# Side-chain replacements in a minibinder against a helix-turn-helix regulator

The target is a helix-turn-helix transcriptional regulator from Comamonadaceae.

Target sequence: MQLNRTKPEAPVYIQGPRLRQRWGISNSTFYEKLKAGVIPAPEYPFGPSKPYWRMEAIERFEDASKVGA

Starting binder sequence: SSIFDRIRNLLSKYFTKKEIDVILKQLRKLPLKFVEEFFNQSTKQIKKEEKKYKDPKSGLSEKEYIDDVPVAVASVLARVQKKNKQ

The predicted pose of the binder on its target:
Amino acid sequence: MQLNRTKPEAPVYIQGPRLRQRWGISNSTFYEKLKAGVIPAPEYPFGPSKPYWRMEAIERFEDASKVGA
Amino acid sequence: SSIFDRIRNLLSKYFTKKEIDVILKQLRKLPLKFVEEFFNQSTKQIKKEEKKYKDPKSGLSEKEYIDDVPVAVASVLARVQKKNKQ
């Protein structure tokens, strides 16, 4: 299970540290993939310094790429 | 104190002042009933996250807790904004 459980009110967003943890990749690998445009683009709902990723975008990305990291 | 003051106080531990200002700006666009729903649901989510990480069996770090609260709050805001559009 990619999330810790299959809760009915699944989070709308995920942040970088949890996303890196989910994929088991290093900080440098994560930012390399983000810079290359491989990882879906984040949103900035509360200001330019804190990126958030939509869970539905992450899940679509995982389904399409079969990311195991 | 106003509902917005209560929200600022609630979020002060987990968000910067600038981030809270942005959240409050978005909340001011909503009817009061949805602002109150945001406050109540965010309070519940924060308490849930605190209980989870205070459990010594969890093995969760302080950083994981600090990062999880903003996600929970952002999700509440998105859901309340969606309800307002319906």
């Amino acid at each position: 299970m990619q999330l810790n459980r299959t809760k009915p009110e699944a989070p709308v967003y995920i942040q970088g540290p949890r996303l890196r943890q989910r994929w088991g990749i290093s900080n440098s690998t994560f930012y390399e993939k983000l810079k290359a445009g491989v990882i879906p683009a984040p949103e900035y709902p509360f200001g330019p310094s804190k990126p958030y990723w939509r869970m539905e975008a992450i899940e679509r990305f995982e389904d399409a790429s079969k990311v195991g990291a | 104190s106003s509902i917005f003051d209560r929200i600022r106080n609630l979020l002060s531990k987990y968000f910067t002042k600038k981030e809270i200002d942005v959240i409050l700006k978005q909340l001011r666009k909503l009817p009061l009933k949805f602002v109150e729903e945001f406050f109540n649901q965010s309070t519940k989510q924060i308490k849930k996250e605190e209980k989870k990480y205070k459990d010594p069996k969890s093995g969760l770090s302080e950083k994981e807790y600090i990062d999880d609260v903003p996600v929970a709050v952002a999700s509440v805001l998105a859901r309340v904004q969606k309800k307002n559009k319906q």

Every structure and binding outcome here is predicted by computation, and none has been measured.

## Trial 1: A74R

Binder Ala74, on helix 4, rests against the target's Tyr13, Phe46 and Tyr52. What happens when A74R puts a long, charged side chain there?

Prediction: The modelled interface deteriorates, and the starting design remains the parent sequence. The variant cannot be placed reliably on the target, perhaps because burying a charge among these rings is costly.

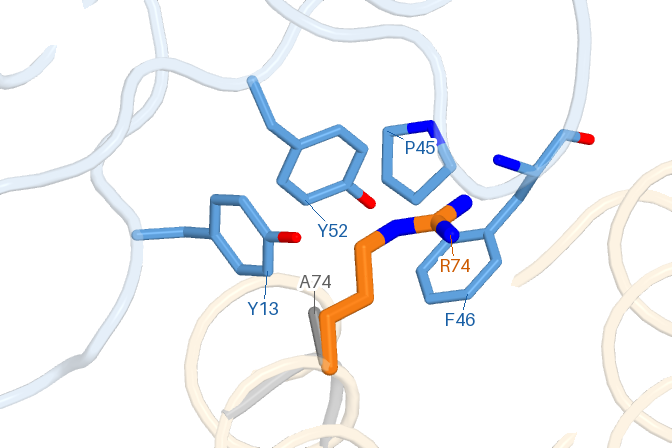
A74R laid onto the parent's pose, with the old side chain gray, the new one orange, and target Tyr13, Pro45, Phe46 and Tyr52 blue. Here and below, any dashes link polar atoms that lie close in one sampled model; some don't hold up in repeat predictions, and the text doesn't count them.

## Trial 2: A78D

One turn along, binder Ala78 touches target Val12. How does a carboxylate fare here, in A78D?

Prediction: The replacement is predicted to boost binding and enters the parent sequence. Asp78 keeps the Val12 contact and forms a salt bridge with target Arg54. That pairing probably outweighs any repulsion from binder Lys82, now also near the arginine.

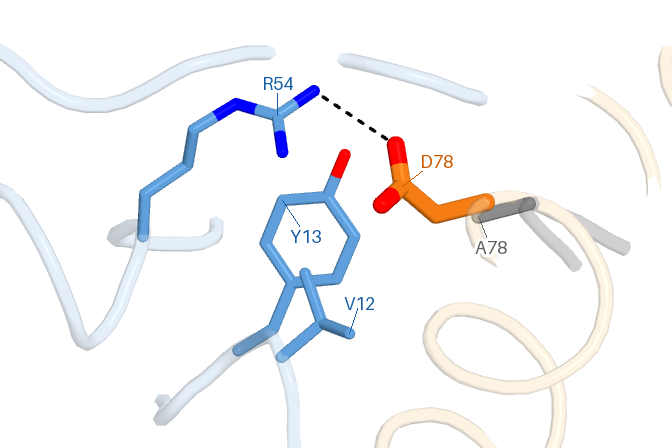
A78D beside target Val12, Tyr13 and Arg54.

## Trial 3: A74S

Back at binder Ala74, among target Tyr13, Phe46 and Tyr52, what does the added hydroxyl of A74S do?

Prediction: This is expected to be a much weaker binder, so alanine stays. No dependable binding arrangement emerges. Serine is small, which points to polarity as the likely problem: a hydroxyl removed from water needs a hydrogen-bond partner.

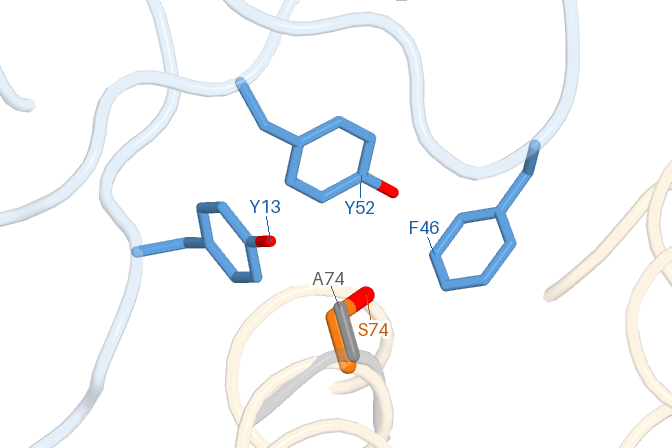
A74S with target Tyr13, Phe46 and Tyr52.

## Trial 4: E19L

Binder Glu19, on helix 2, lies against target Phe46. What follows when E19L offers that ring a hydrophobic neighbor?

Prediction: The predicted effect is strongly negative, and Glu19 is retained. The variant's placement is uncertain. Glutamate may suit this spot because its carbon stem can touch the ring while its charged tip stays in polar surroundings.

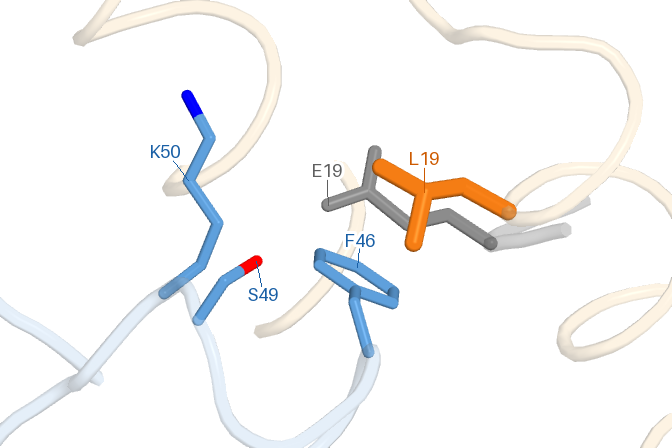
E19L near target Phe46, Ser49 and Lys50.

## Trial 5: Q41W/D78Q

Binder Gln41, on helix 3, has no consistent target partner, while Asp78 touches target Val12 and pairs with Arg54. How does Q41W/D78Q compare?

Prediction: The pair is predicted to diminish binding and is dropped. The complex is poorly defined. Losing the salt bridge is a plausible cause, although the tryptophan could also contribute.

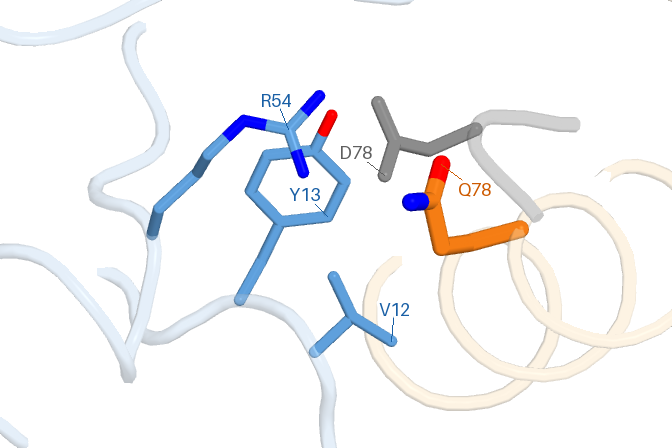
D78Q with target Val12, Tyr13 and Arg54.

## Trial 6: E19G/S75K

Binder Glu19 meets target Phe46. Binder Ser75, on helix 4, nestles against target Pro11 and Val12 and hydrogen-bonds to the Val12 backbone. What comes of E19G/S75K?

Prediction: The modelled interface deteriorates sharply, and the parent sequence stands. No trustworthy orientation is found. Glycine removes a side chain and can loosen a helix, while lysine may be too long for serine's place; either or both could be responsible.

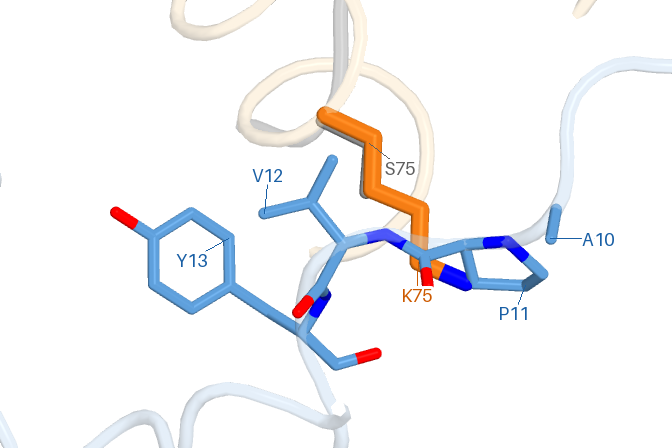
S75K laid onto the parent's pose, beside target Ala10, Pro11, Val12 and Tyr13.

## Trial 7: K44Q

Binder Lys44, on helix 3, makes no lasting contact with the target. Does neutralizing it with K44Q matter?

Prediction: Expected binding is about the same, and the replacement is not kept. Gln44 finds no regular partner either. Binder Val71 loses its contact with target Tyr52, apparently at little cost.

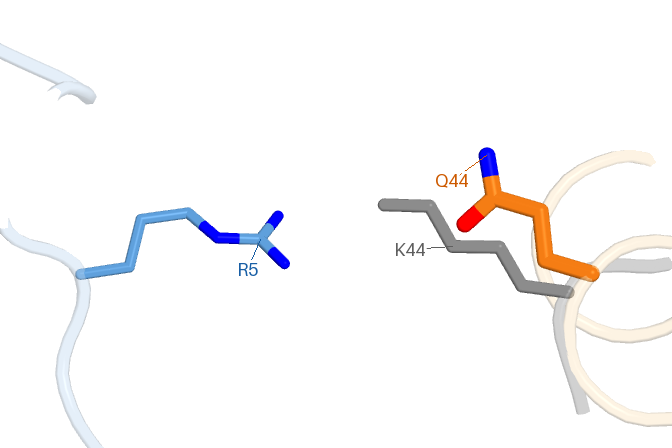
K44Q with target Arg5.

## Trial 8: K48R/L60A

Binder Lys48, on helix 3, grazes target Pro8, and binder Leu60, in a loop, brushes target Arg18. What does K48R/L60A change?

Prediction: The predicted effect is neutral, leaving the parent sequence as it is. Neither new residue engages the target consistently, and binder Val71 again parts from target Tyr52. The two glancing contacts seem to contribute little.

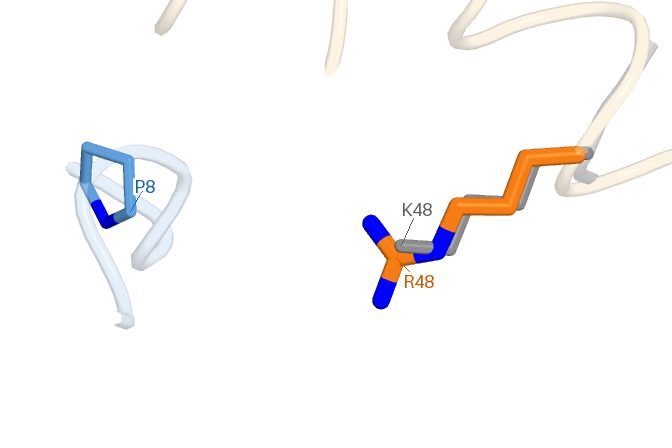
K48R with target Pro8.

## Trial 9: S75Y

Binder Ser75 touches target Pro11 and Val12 and bonds to the latter's backbone. What if S75Y carries the hydroxyl on an aromatic ring?

Prediction: A weaker binder is expected, so serine remains. The variant has no well-defined position on the target. Tyrosine probably holds its hydroxyl too far out to reproduce serine's backbone bond.

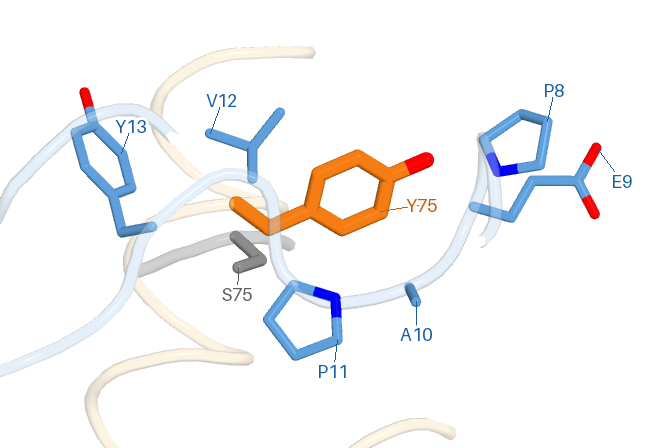
S75Y alongside the target stretch from Pro8 to Tyr13.

## Trial 10: K33S

Binder Lys33, on helix 3, has no persistent target contact. What is the effect of shortening it with K33S?

Prediction: The modelled interface holds about level, and the replacement is not carried forward. Ser33 also stays unengaged. Elsewhere, a salt bridge between binder Arg79 and target Glu9 disappears, suggesting that this pairing is dispensable.

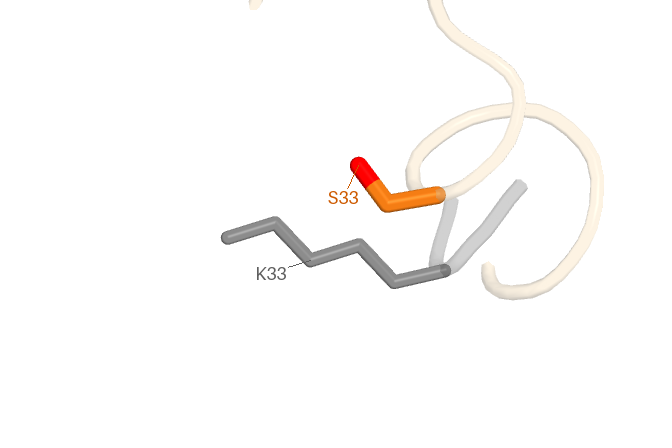
K33S, with no target residue near enough to draw.

## Trial 11: I23W

Binder Ile23, on helix 2, leans on target Phe46. How does the larger, aromatic side chain of I23W do?

Prediction: The predicted effect is negative, and isoleucine stays. The binding geometry becomes uncertain. Several binder side chains already surround Phe46, so there may be no room for an indole.

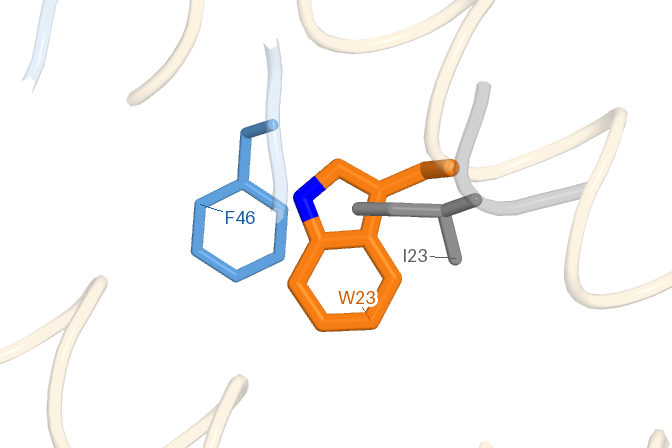
I23W with target Phe46.

## Trial 12: D68W

Binder Asp68, on helix 4, forms a salt bridge with Arg18 in a target helix. What happens when D68W trades the charge for a broad ring?

Prediction: The trade is predicted to diminish binding and is set aside. Trp68 lies against Arg18, but this apparently cannot replace the charge pair. Binder Ala74 also loses target Tyr52, and binder Leu77 loses target Phe46, hinting that the helix shifts.

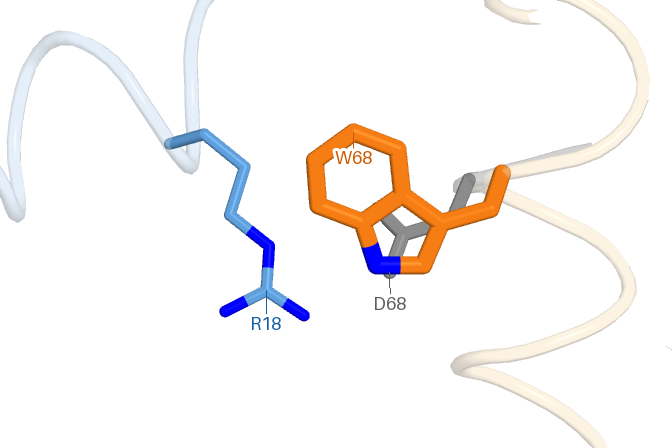
D68W with target Arg18.

## Trial 13: K18S/A74L

Binder Lys18, on helix 2, lacks a regular target contact, whereas Ala74 faces target Tyr13, Phe46 and Tyr52. Where does K18S/A74L lead?

Prediction: The modelled interface improves, and both replacements join the parent sequence. Leu74 touches the same rings, while Ser18 remains uninvolved. Binder Glu19 gains a salt bridge with target Lys50, although binder Gln26 loses its hydrogen bond to the target's Pro45 backbone and binder Leu77 leaves Phe46. Fuller hydrophobic packing by leucine is a likely explanation, but neither replacement is tested alone.

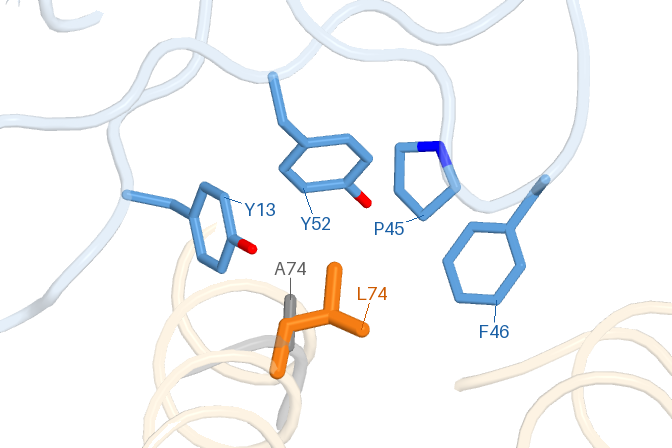
A74L with target Tyr13, Pro45, Phe46 and Tyr52.

## Trial 14: S75W/R79H

Binder Ser75 still meets target Pro11 and Val12, with its backbone hydrogen bond. Binder Arg79, a turn away, rests against target Glu9, pairs with its charge and hydrogen-bonds to the target's Ala10 backbone. What does S75W/R79H bring?

Prediction: A far weaker binder is expected, and neither replacement is kept. No reliable complex is obtained. Tryptophan may crowd the target loop, consistent with the other large residues tried at 75, and losing arginine's contacts may add to the cost.

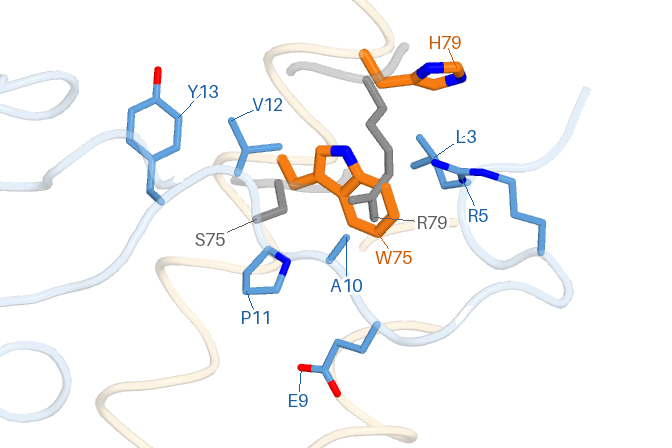
S75W/R79H with target residues including Glu9, Ala10, Pro11 and Val12.

## Trial 15: V22I

Binder Val22, on helix 2, sits against target Phe46. Does the extra carbon of V22I make a difference?

Prediction: Predicted binding is essentially unchanged, so valine stays. Ile22 makes the same contact, suggesting that either branched hydrophobic residue serves.

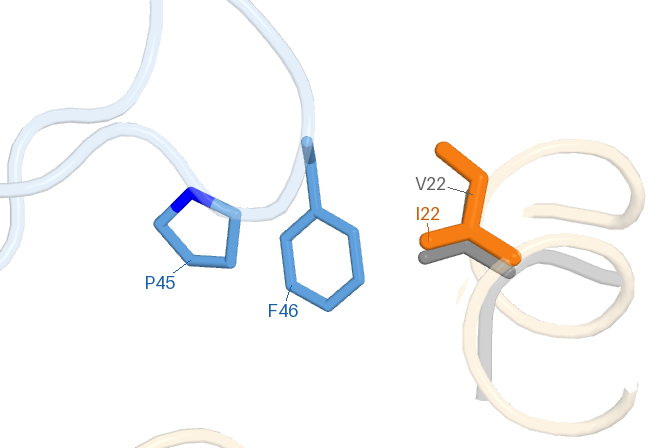
V22I beside target Pro45 and Phe46.

## Trial 16: L60D/L74W

Binder Leu60 only skims target Arg18, while binder Leu74 nests among target Tyr13, Phe46 and Tyr52. How does L60D/L74W turn out?

Prediction: The pair is predicted to diminish binding greatly and is discarded. The binder's placement is unresolved. Tryptophan probably overfills the space among the rings, though an effect of Asp60 cannot be excluded.

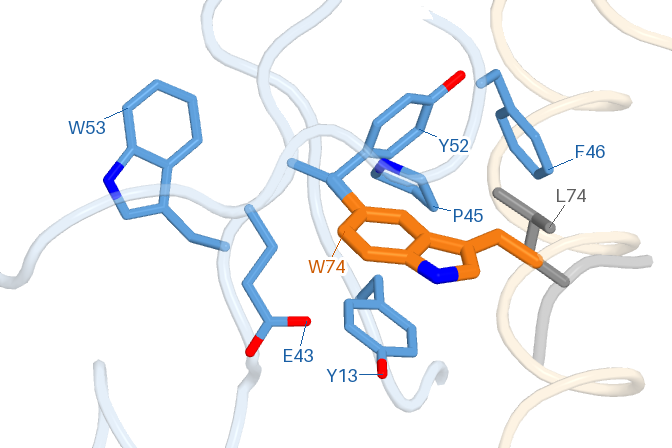
L74W with target residues including Tyr13, Phe46, Tyr52 and Trp53.

## Trial 17: E19L

Binder Glu19 now pairs with target Lys50 as well as touching Phe46. What does E19L do in this parent sequence?

Prediction: Once more the predicted effect is strongly negative, and glutamate remains. No convincing docking appears. Leucine cannot pair with lysine, but it also fares badly before that bridge appears, so the bridge alone does not explain both results.

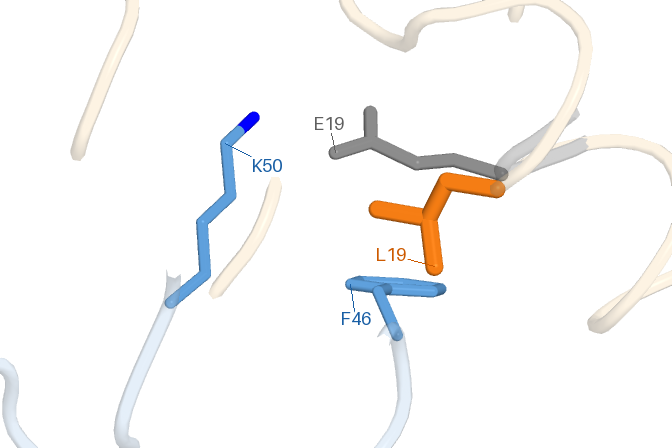
E19L laid onto the parent's pose, with target Phe46 and Lys50.

## Trial 18: P70Q

Binder Pro70, on helix 4, only just reaches target Tyr52. What happens when P70Q substitutes a flexible side chain ending in an amide?

Prediction: The modelled interface improves greatly, and the replacement is adopted. Gln70 hydrogen-bonds to target Lys50 and Tyr52, and binder Asp67 gains a contact with target Gln15. The amide probably helps by reaching polar groups beside the aromatic cluster, and removing proline may also steady the helix.

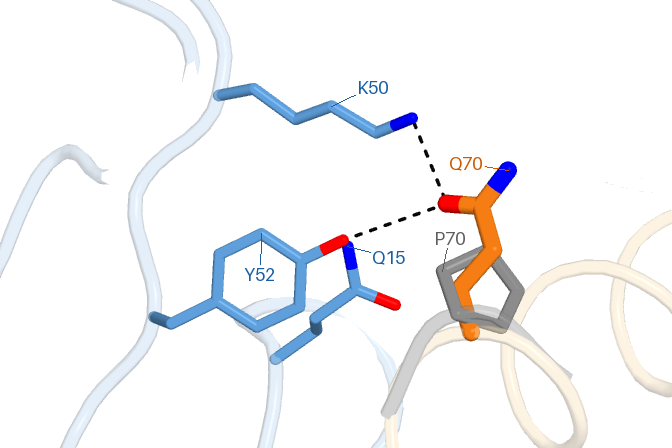
P70Q with target Gln15, Lys50 and Tyr52.

## What this target wants from a binder

The best design carries K18S/P70Q/A74L/A78D. Its interface is confidently modelled, and it is expected to be a much stronger binder than the starting design.

Final binder sequence: SSIFDRIRNLLSKYFTKSEIDVILKQLRKLPLKFVEEFFNQSTKQIKKEEKKYKDPKSGLSEKEYIDDVQVAVLSVLDRVQKKNKQ

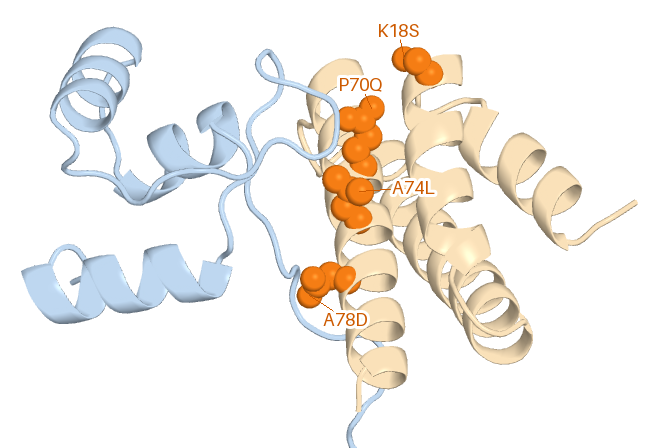
The whole final complex, with the target pale blue, the binder pale orange and side chains that differ from the start as orange spheres.

The predictions favor a hydrophobic center, presented by binder helices 2 and 4 to a site made mostly of target loops. Binder Phe15, Val22 and Ile23 gather around target Phe46, while binder Val71 meets target Tyr13, Gln15 and Tyr52. Position 74 appears best served by a medium-sized nonpolar residue such as leucine, and position 22 accepts valine or isoleucine.

Around that center, they favor matched polar partners. Binder Glu19, Asp68 and Asp78 pair with target Lys50, Arg18 and Arg54, respectively. Binder Gln70 hydrogen-bonds to target Lys50 and Tyr52, and the small Ser75 reaches the target's Val12 backbone.

They argue against polar or charged residues at binder position 74, large side chains at 23 and 75, and giving up the acids at 19 and 68. Tryptophan at 74 and glutamine at 78 also look unfavorable, though each is seen only alongside another replacement. The peripheral replacements K33S, K44Q and K48R/L60A offer no predicted gain.